Engineer: A lone tyrosine marks the site, on a strand of our target, the allosteric (dimerisation) domain of an Opitutae 2-isopropylmalate synthase (LeuA) protein.

The target sequence is MNKYLKGEESAIELIAYRVTVSDQVDLGRIVSEASVQIKVGDTVHHTVAEASGPVDALNEALNKAIAPVFPEIKDVRLRDFKVRILENKQGTDAIIRVHIESTDGDSIWGTVGASDNIIAAAWEALLDSVEYKIQLSRS

The starting minibinder, 93 residues long, is DEEEEEEEIEEVVRRVPKAFADDAKLEPVFLRIRRILRKKGKKPRRITIEFEHVKEGNENLIRISVTVQNDNGEESTYRYVIDSKGRLRRLRQ

This is the structural model for those sequences.
């Protein structure tokens, strides 16, 4: 995990995200969709993606939103996605940790998000993965 | 009757964040909701679970909505919020 960010010009701001999972009972399938709204500099980007799972959909929507500004992320793909649920003995402070392994074909790196819900934890890990690649490409 | 349904759906929703952790656990969540609705005489055609990031003041919240479309055209929505401490609260219409 690499948490070194420059405090300036790393400016991807989360405005909103939405993840939708639909069980189409009469068709026997489950569909995931995500929308992402982020601000990069003065510009707001709003994208949508469908995928086989909610984290994949979120990742695709995020990448669509930032690729026009940061083309270096176009080669980034998820290699692995693992979730661990950490509960204390009281059972009142369950933490979900999401570990994402990413590659651009040359390097492999991991990021971790942690939250009381999986979507927030996944978002943290996905955004950190993208920011790591951007910072690496521009250093 | 609808109050009992809401309570049973809430019990499922409490487990949704962990179930999304594993794609294999998504189908059991929907199967359980189908069972709850069928026990009440409903015939769901589509069940949608939506997670939405909401910012209220300094607090980041997650809003969860469960929308059920039945084969007779009736639709119900159950709304919840997860606060910054991870507590789930039901929102009433």
């Amino acid at each position: 995990m690499n948490k070194y960010l420059k405090g300036e010009e790393s400016a991807i701001e989360l405005i909103a995200y939405r993840v939708t999972v639909s069980d189409q009972v009469d068709l026997g399938r489950i569909v995931s969709e995500a929308s992402v709204q982020i601000k990069v500099g003065d510009t707001v980007h709003h994208t949508v993606a469908e995928a086989s799972g909610p984290v994949d959909a979120l990742n695709e929507a995020l990448n669509k939103a930032i690729a026009p500004v940061f083309p270096e992320i176009k080669d980034v793909r998820l290699r692995d996605f693992k979730v661990r649920i950490l509960e204390n003995k009281q059972g009142t402070d369950a933490i979900i940790r999401v570990h994402i392994e990413s590659t651009d074909g040359d390097s492999i790196w991991g990021t971790v998000g942690a939250s009381d819900n999986i979507i927030a934890a996944a978002w943290e890990a996905l955004l950190d993965s993208v920011e790591y690649k951007i910072q690496l490409s521009r250093s | 009757d609808e109050e009992e349904e809401e309570e049973e759906i809430e019990e499922v929703v409490r487990r949704v964040p962990k179930a999304f952790a594993d794609d294999a656990k998504l189908e059991p969540v929907f199967l359980r909701i189908r069972r709850i609705l069928r026990k009440k005489g409903k015939k769901p055609r589509r069940i949608t679970i939506e997670f939405e990031h909401v910012k209220e003041g300094n607090e980041n919240l997650i809003r969860i909505s469960v929308t059920v479309q039945n084969d007779n055209g009736e639709e119900s929505t159950y709304r919840y919020v997860i606060d910054s401490k991870g507590r789930l609260r039901r929102l009433r219409q």

Analyst: Every structure and outcome here is computed, not measured. The binder's first strand pairs with the target strand bearing that tyrosine, Y17, while two binder helices lie against neighbouring side chains. Each trial is compared with the template, the best design so far.

Engineer: Binder T48 hydrogen-bonds to target S22. Does T48Y improve binding, or is it a liability?

Analyst: Neither; it's predicted to be neutral. The ring rests on target T20 and S22, perhaps offsetting the lost bond.

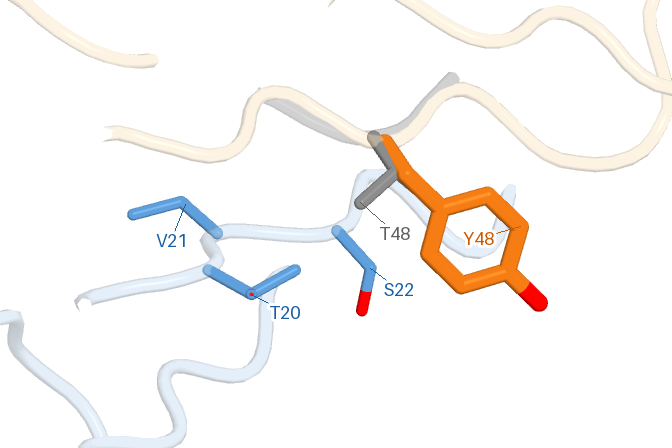
T48Y beside target T20, V21 and S22, with the old side chain gray, the new one orange and target residues blue. These views use one predicted model apiece and draw its polar contacts as dashes; the discussion ignores those that don't recur across predictions.

Engineer: Binder F30, on the second helix, touches target V21, D23 and I30. Does F30I hold on more tightly?

Analyst: Seemingly not; its predicted grip loosens. Isoleucine loses target V21, probably for lack of reach.

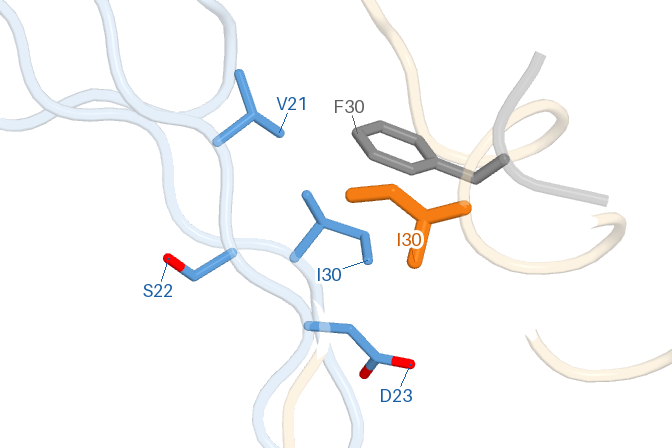
F30I with target V21, D23 and I30.

Engineer: Binder I47 makes a backbone bond to target D23. Is I47Y a better binder than the template?

Analyst: No, it's predicted to be far poorer. The bond survives but the binder shifts, suggesting the bulky ring fits badly.

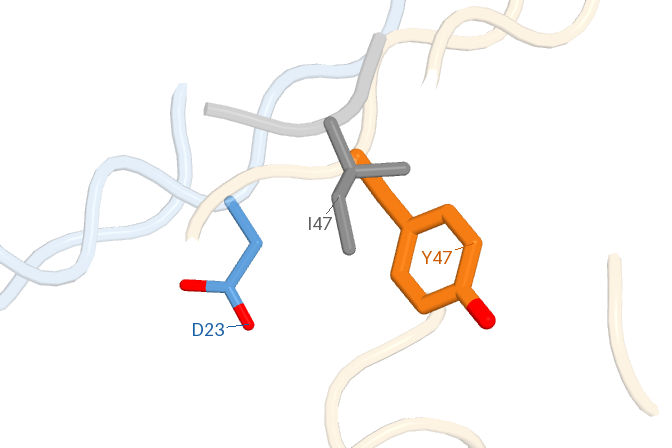
I47Y with target D23.

Engineer: Besides F30's packing, binder R45 bonds to target V25's backbone and salt-bridges D26, and binder D83 grazes target D116. Does F30N+R45K+D83R help or hurt?

Analyst: It's a large predicted liability. No reliable binding arrangement emerges, so there are no contacts to assign blame from.

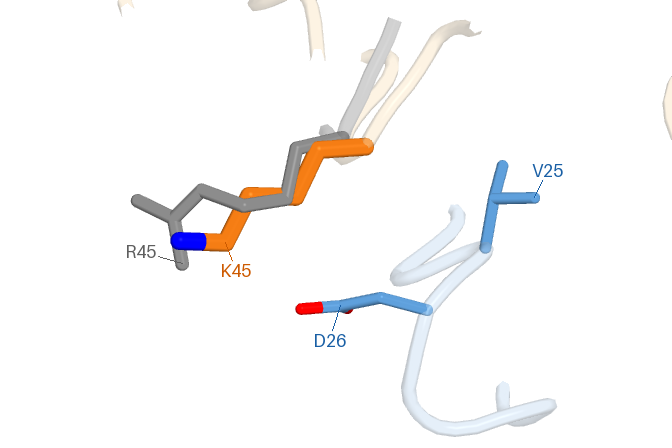
R45K with target V25 and D26.

Engineer: Binder I49, F51 and H53 pair with target V21, V19 and Y17; F51 also touches target I119, and H53 target L14. Does I49M+F51K+H53R hold tighter?

Analyst: Seemingly not; the modelled grip weakens. Pairing persists, but the binder moves and loses those I119 and L14 contacts. Charge in hydrophobic surroundings may contribute.

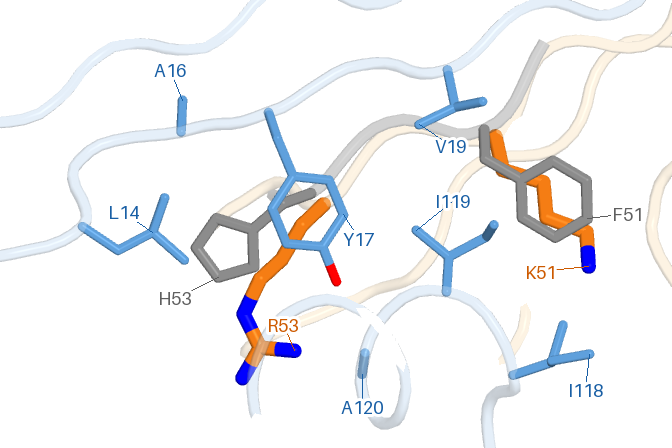
F51K and H53R near target L14, Y17, V19 and I119.

Engineer: Binder F20 rests on target V21, P54 and I118, E27 brushes target I30, and E50 salt-bridges target R18. Is F20T+E27K+E50P a better binder?

Analyst: No, a poorer one in the prediction. Lysine reaches target I30, but the ring's packing and the salt bridge go. Proline may also strain the strand.

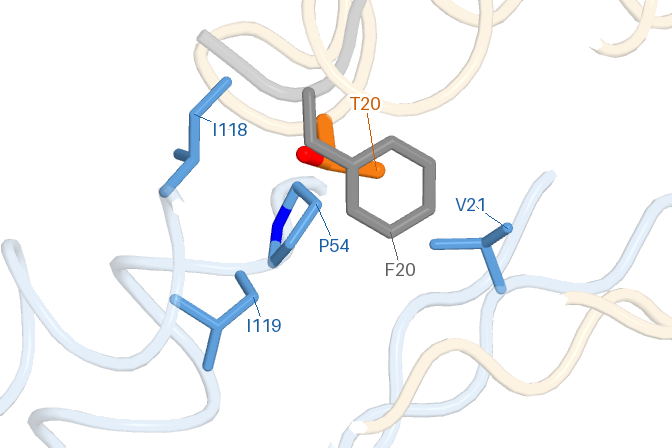
F20T with target V21, P54, I118 and I119.

Engineer: Binder F51 pairs with target V19 and leans on I119. Is F51L an improvement or a liability?

Analyst: It improves predicted binding and joins the template. The contacts are unchanged and don't explain it; leucine may simply fit more easily.

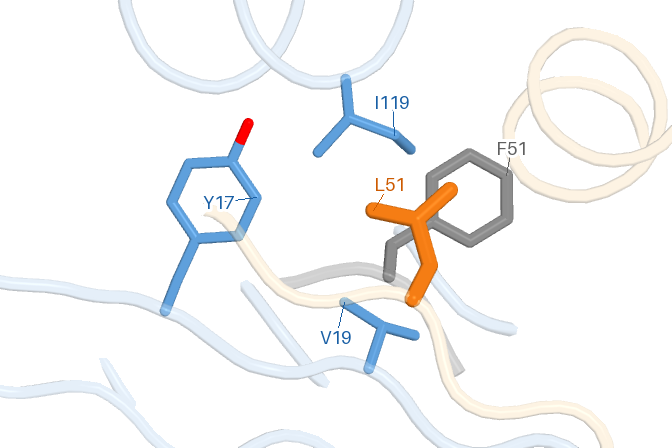
F51L with target Y17, V19 and I119.

Engineer: Binder R45 holds target V25 and D26, H53 lies on target Y17, and V54 has no steady partner. Does R45K+H53V+V54R grip more tightly?

Analyst: Seemingly yes, by prediction, and all three carry forward. Lysine trades the salt bridge for a backbone bond to target D26, valine keeps Y17, and arginine meets target A16. Binder K55 now pairs with target I15. Longer pairing may help, but no substitution earns individual credit.

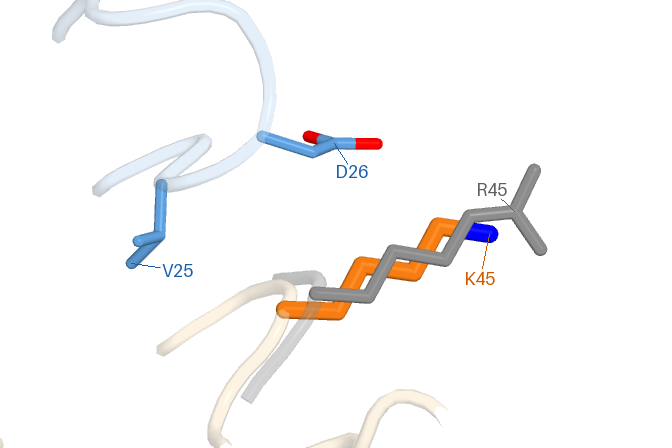
R45K with target V25 and D26.

Engineer: Binder R46 lies against target Q24. Is R46L the better binder?

Analyst: No, they're predicted to be on par. Leucine keeps that contact, so the charge seems dispensable, though binder K45 loses its backbone bond to target D26.

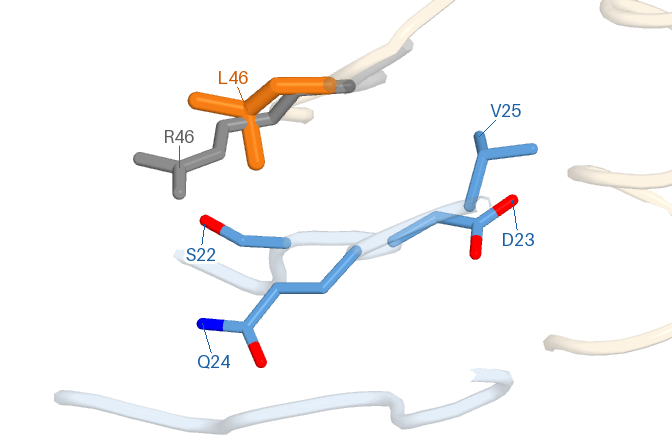
R46L with target S22, D23 and Q24.

Engineer: Binder A19 has no steady contact, F20 now touches target V19, V21 and I119, and E27 skims target I30. Does A19F+F20H+E27R help or hurt?

Analyst: Neither, the prediction says. All three only graze the target, and the contacts don't explain why losing F20's packing is tolerated.

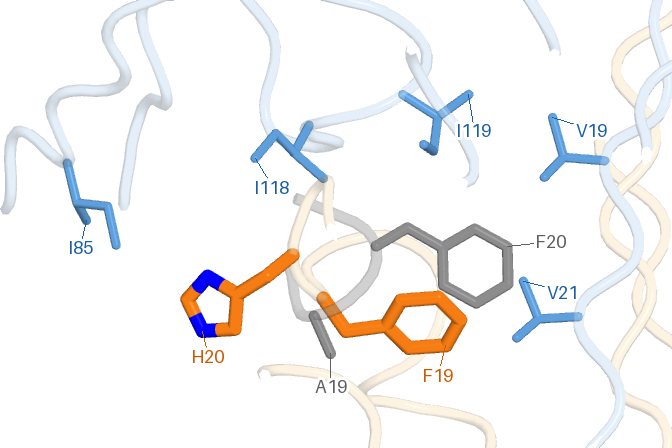
A19F and F20H near target V19, V21, I118 and I119.

Engineer: Binder A21, on the first helix, touches target I118. Does A21F hold on more tightly?

Analyst: Seemingly yes; the predicted grip tightens, and this becomes the template. The ring contacts target V55, L58, F81, I118 and A122, apparently filling a hydrophobic pocket that alanine leaves mostly empty.

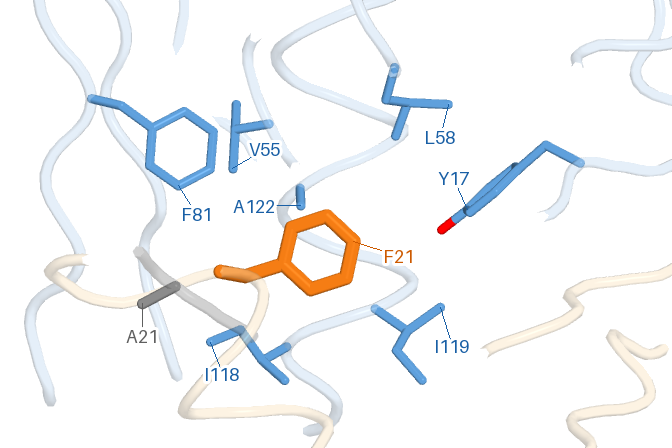
A21F among target V55, L58, F81, I118 and A122.

Engineer: Binder I49 shares a backbone bond with target V21. Does I49F beat the template?

Analyst: No, they're computed to be on par. The bond stays and the ring adds no target contact.

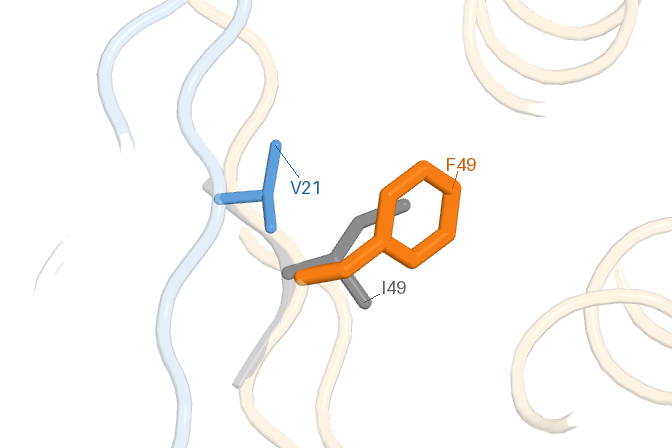
I49F with target V21.

Engineer: Binder L26 touches target V21 and P54, K45 holds target V25 and D26, and E52 salt-bridges target R18. Is L26I+K45Y+E52D a gain or a liability?

Analyst: Neither; it's modelled as neutral. Isoleucine adds target I30, tyrosine bonds to both partners' backbones, and aspartate keeps the bridge. Preserved roles probably explain the tie.

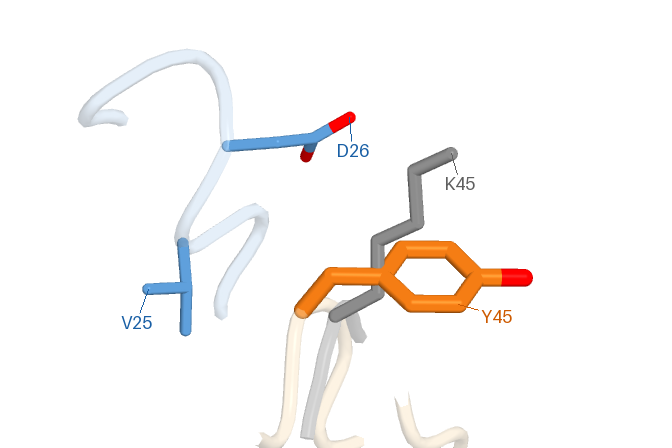
K45Y with target V25 and D26.

Engineer: Does L26K, at that same leucine against target V21 and P54, grip more tightly?

Analyst: Seemingly not; the predicted grip stays similar. Lysine only brushes target I30, S52 and P54, and binder F21 loses target F81. The leucine's packing appears nonessential.

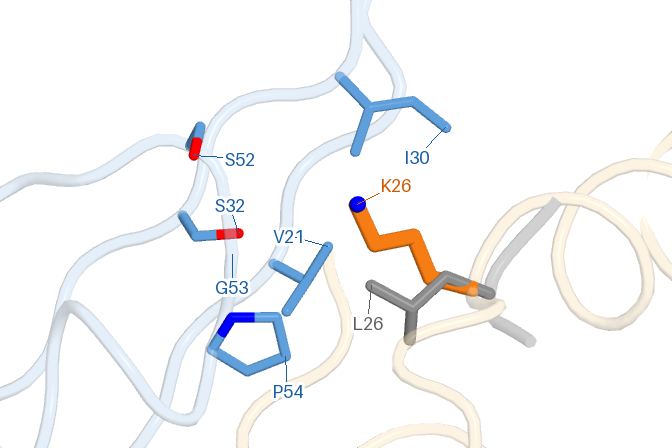
L26K near target V21, I30, S52 and P54.

Engineer: Back at binder I49, paired with target V21, is I49Q a better binder?

Analyst: No, it's predicted to be much poorer. The bond remains, but the binder shifts and its F21 loses target V55, L58 and F81. Since phenylalanine is tolerated, hydrophobic bulk here probably keeps the binder seated.

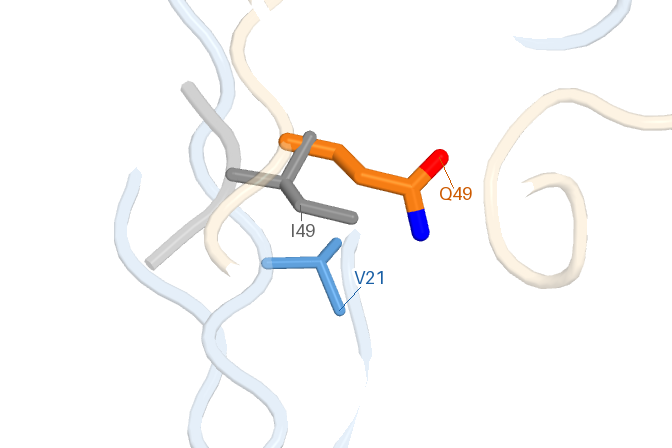
I49Q with target V21.

Engineer: Binder F20 touches target V19 and V21, F21 fills the pocket, and E50 lies on target R18. Does F20E+F21I+E50M help or hurt?

Analyst: It's a predicted liability. Glutamate moves to target I85, methionine keeps R18, and isoleucine has no steady contact. The emptied pocket is a plausible cause, though not isolated.

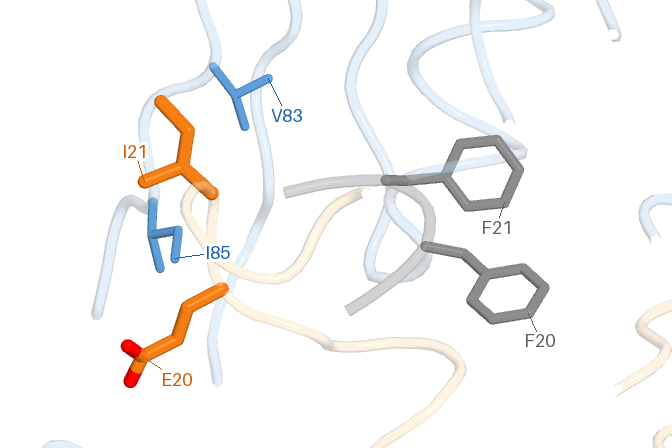
F21I and F20E near target V83 and I85, with the old binder laid onto the new pose.

Engineer: Binder F21 touches target V55, L58, F81, I118 and A122. Does F21H hold tighter?

Analyst: Seemingly not; the computed grip loosens. Histidine contacts target F81, V83 and I118 but misses the rest, probably being too small and polar.

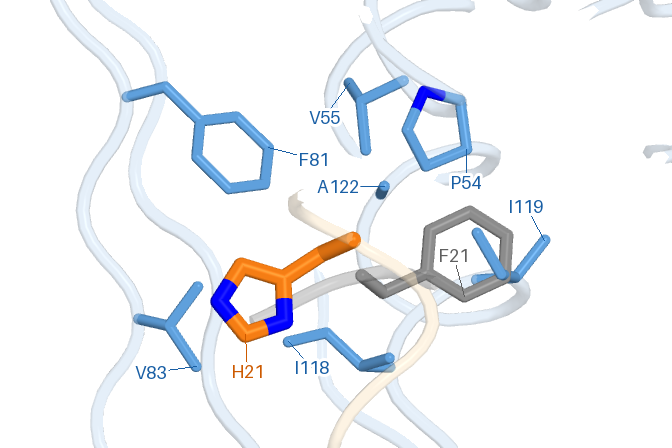
F21H near target V55, F81, V83, I118 and A122.

Engineer: Binder F30 now rests on target V21 and D23. Is F30M the better binder?

Analyst: No, they're on par in the prediction. Methionine keeps both contacts, suggesting that hydrophobic reach matters more than a ring.

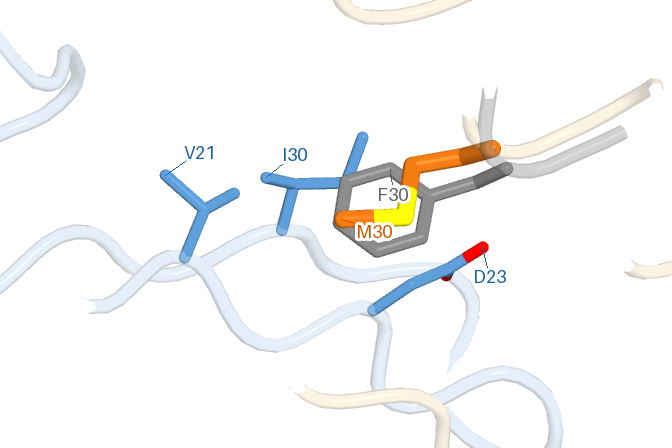
F30M with target V21, D23 and I30.

Engineer: Binder F20 covers target V19 and V21, F30 target V21 and D23, and L51 target V19 and I119. Does F20M+F30N+L51W improve binding, or is it a liability?

Analyst: It's a large predicted liability. Methionine moves to target P54, asparagine bonds to target V21's backbone, and tryptophan adds target N117, while binder F21 loses target L58. Reduced hydrophobic cover and crowding could both contribute.

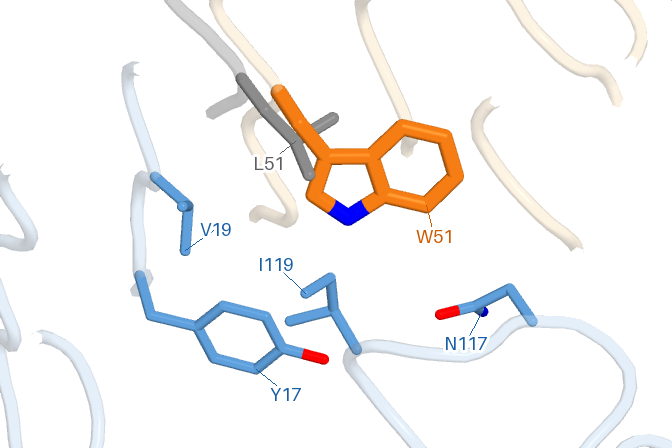
L51W with target Y17, V19, N117 and I119.

Engineer: Which design comes out best?

Analyst: The one carrying A21F+R45K+F51L+H53V+V54R, predicted to bind far better than the start, with a confidently modelled interface.

Its sequence is DEEEEEEEIEEVVRRVPKAFFDDAKLEPVFLRIRRILRKKGKKPKRITIELEVRKEGNENLIRISVTVQNDNGEESTYRYVIDSKGRLRRLRQ

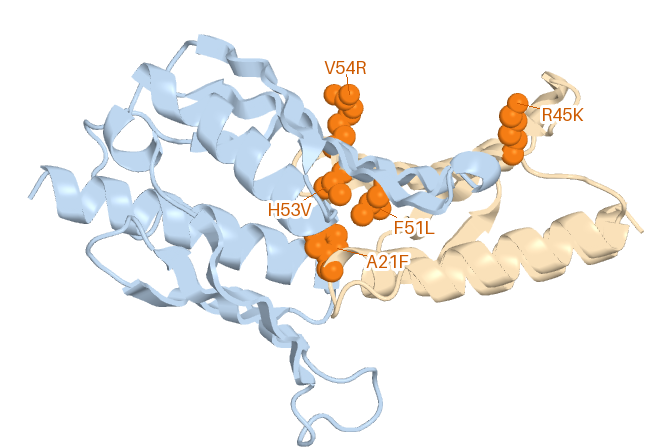
The final complex, with the target pale blue, the binder pale orange and side chains that differ from the start as orange spheres.

Engineer: What does this target want from a binder?

Analyst: The predictions favor long backbone pairing, from binder position 45 to 55, along target V25 to I15. They favor phenylalanine at binder 21, in the pocket of target V55, L58, F81, I118 and A122; leucine at binder 51, against target I119; phenylalanine or methionine at binder 30, reaching target V21; and isoleucine or phenylalanine at binder 49. Binder positions 26, 46 and 48 appear more forgiving.

They disfavor histidine at binder 21, isoleucine at 30, tyrosine at 47 and glutamine at 49. Asparagine at 30 and lysine or tryptophan at 51 are also suspect, though they appear only alongside other substitutions.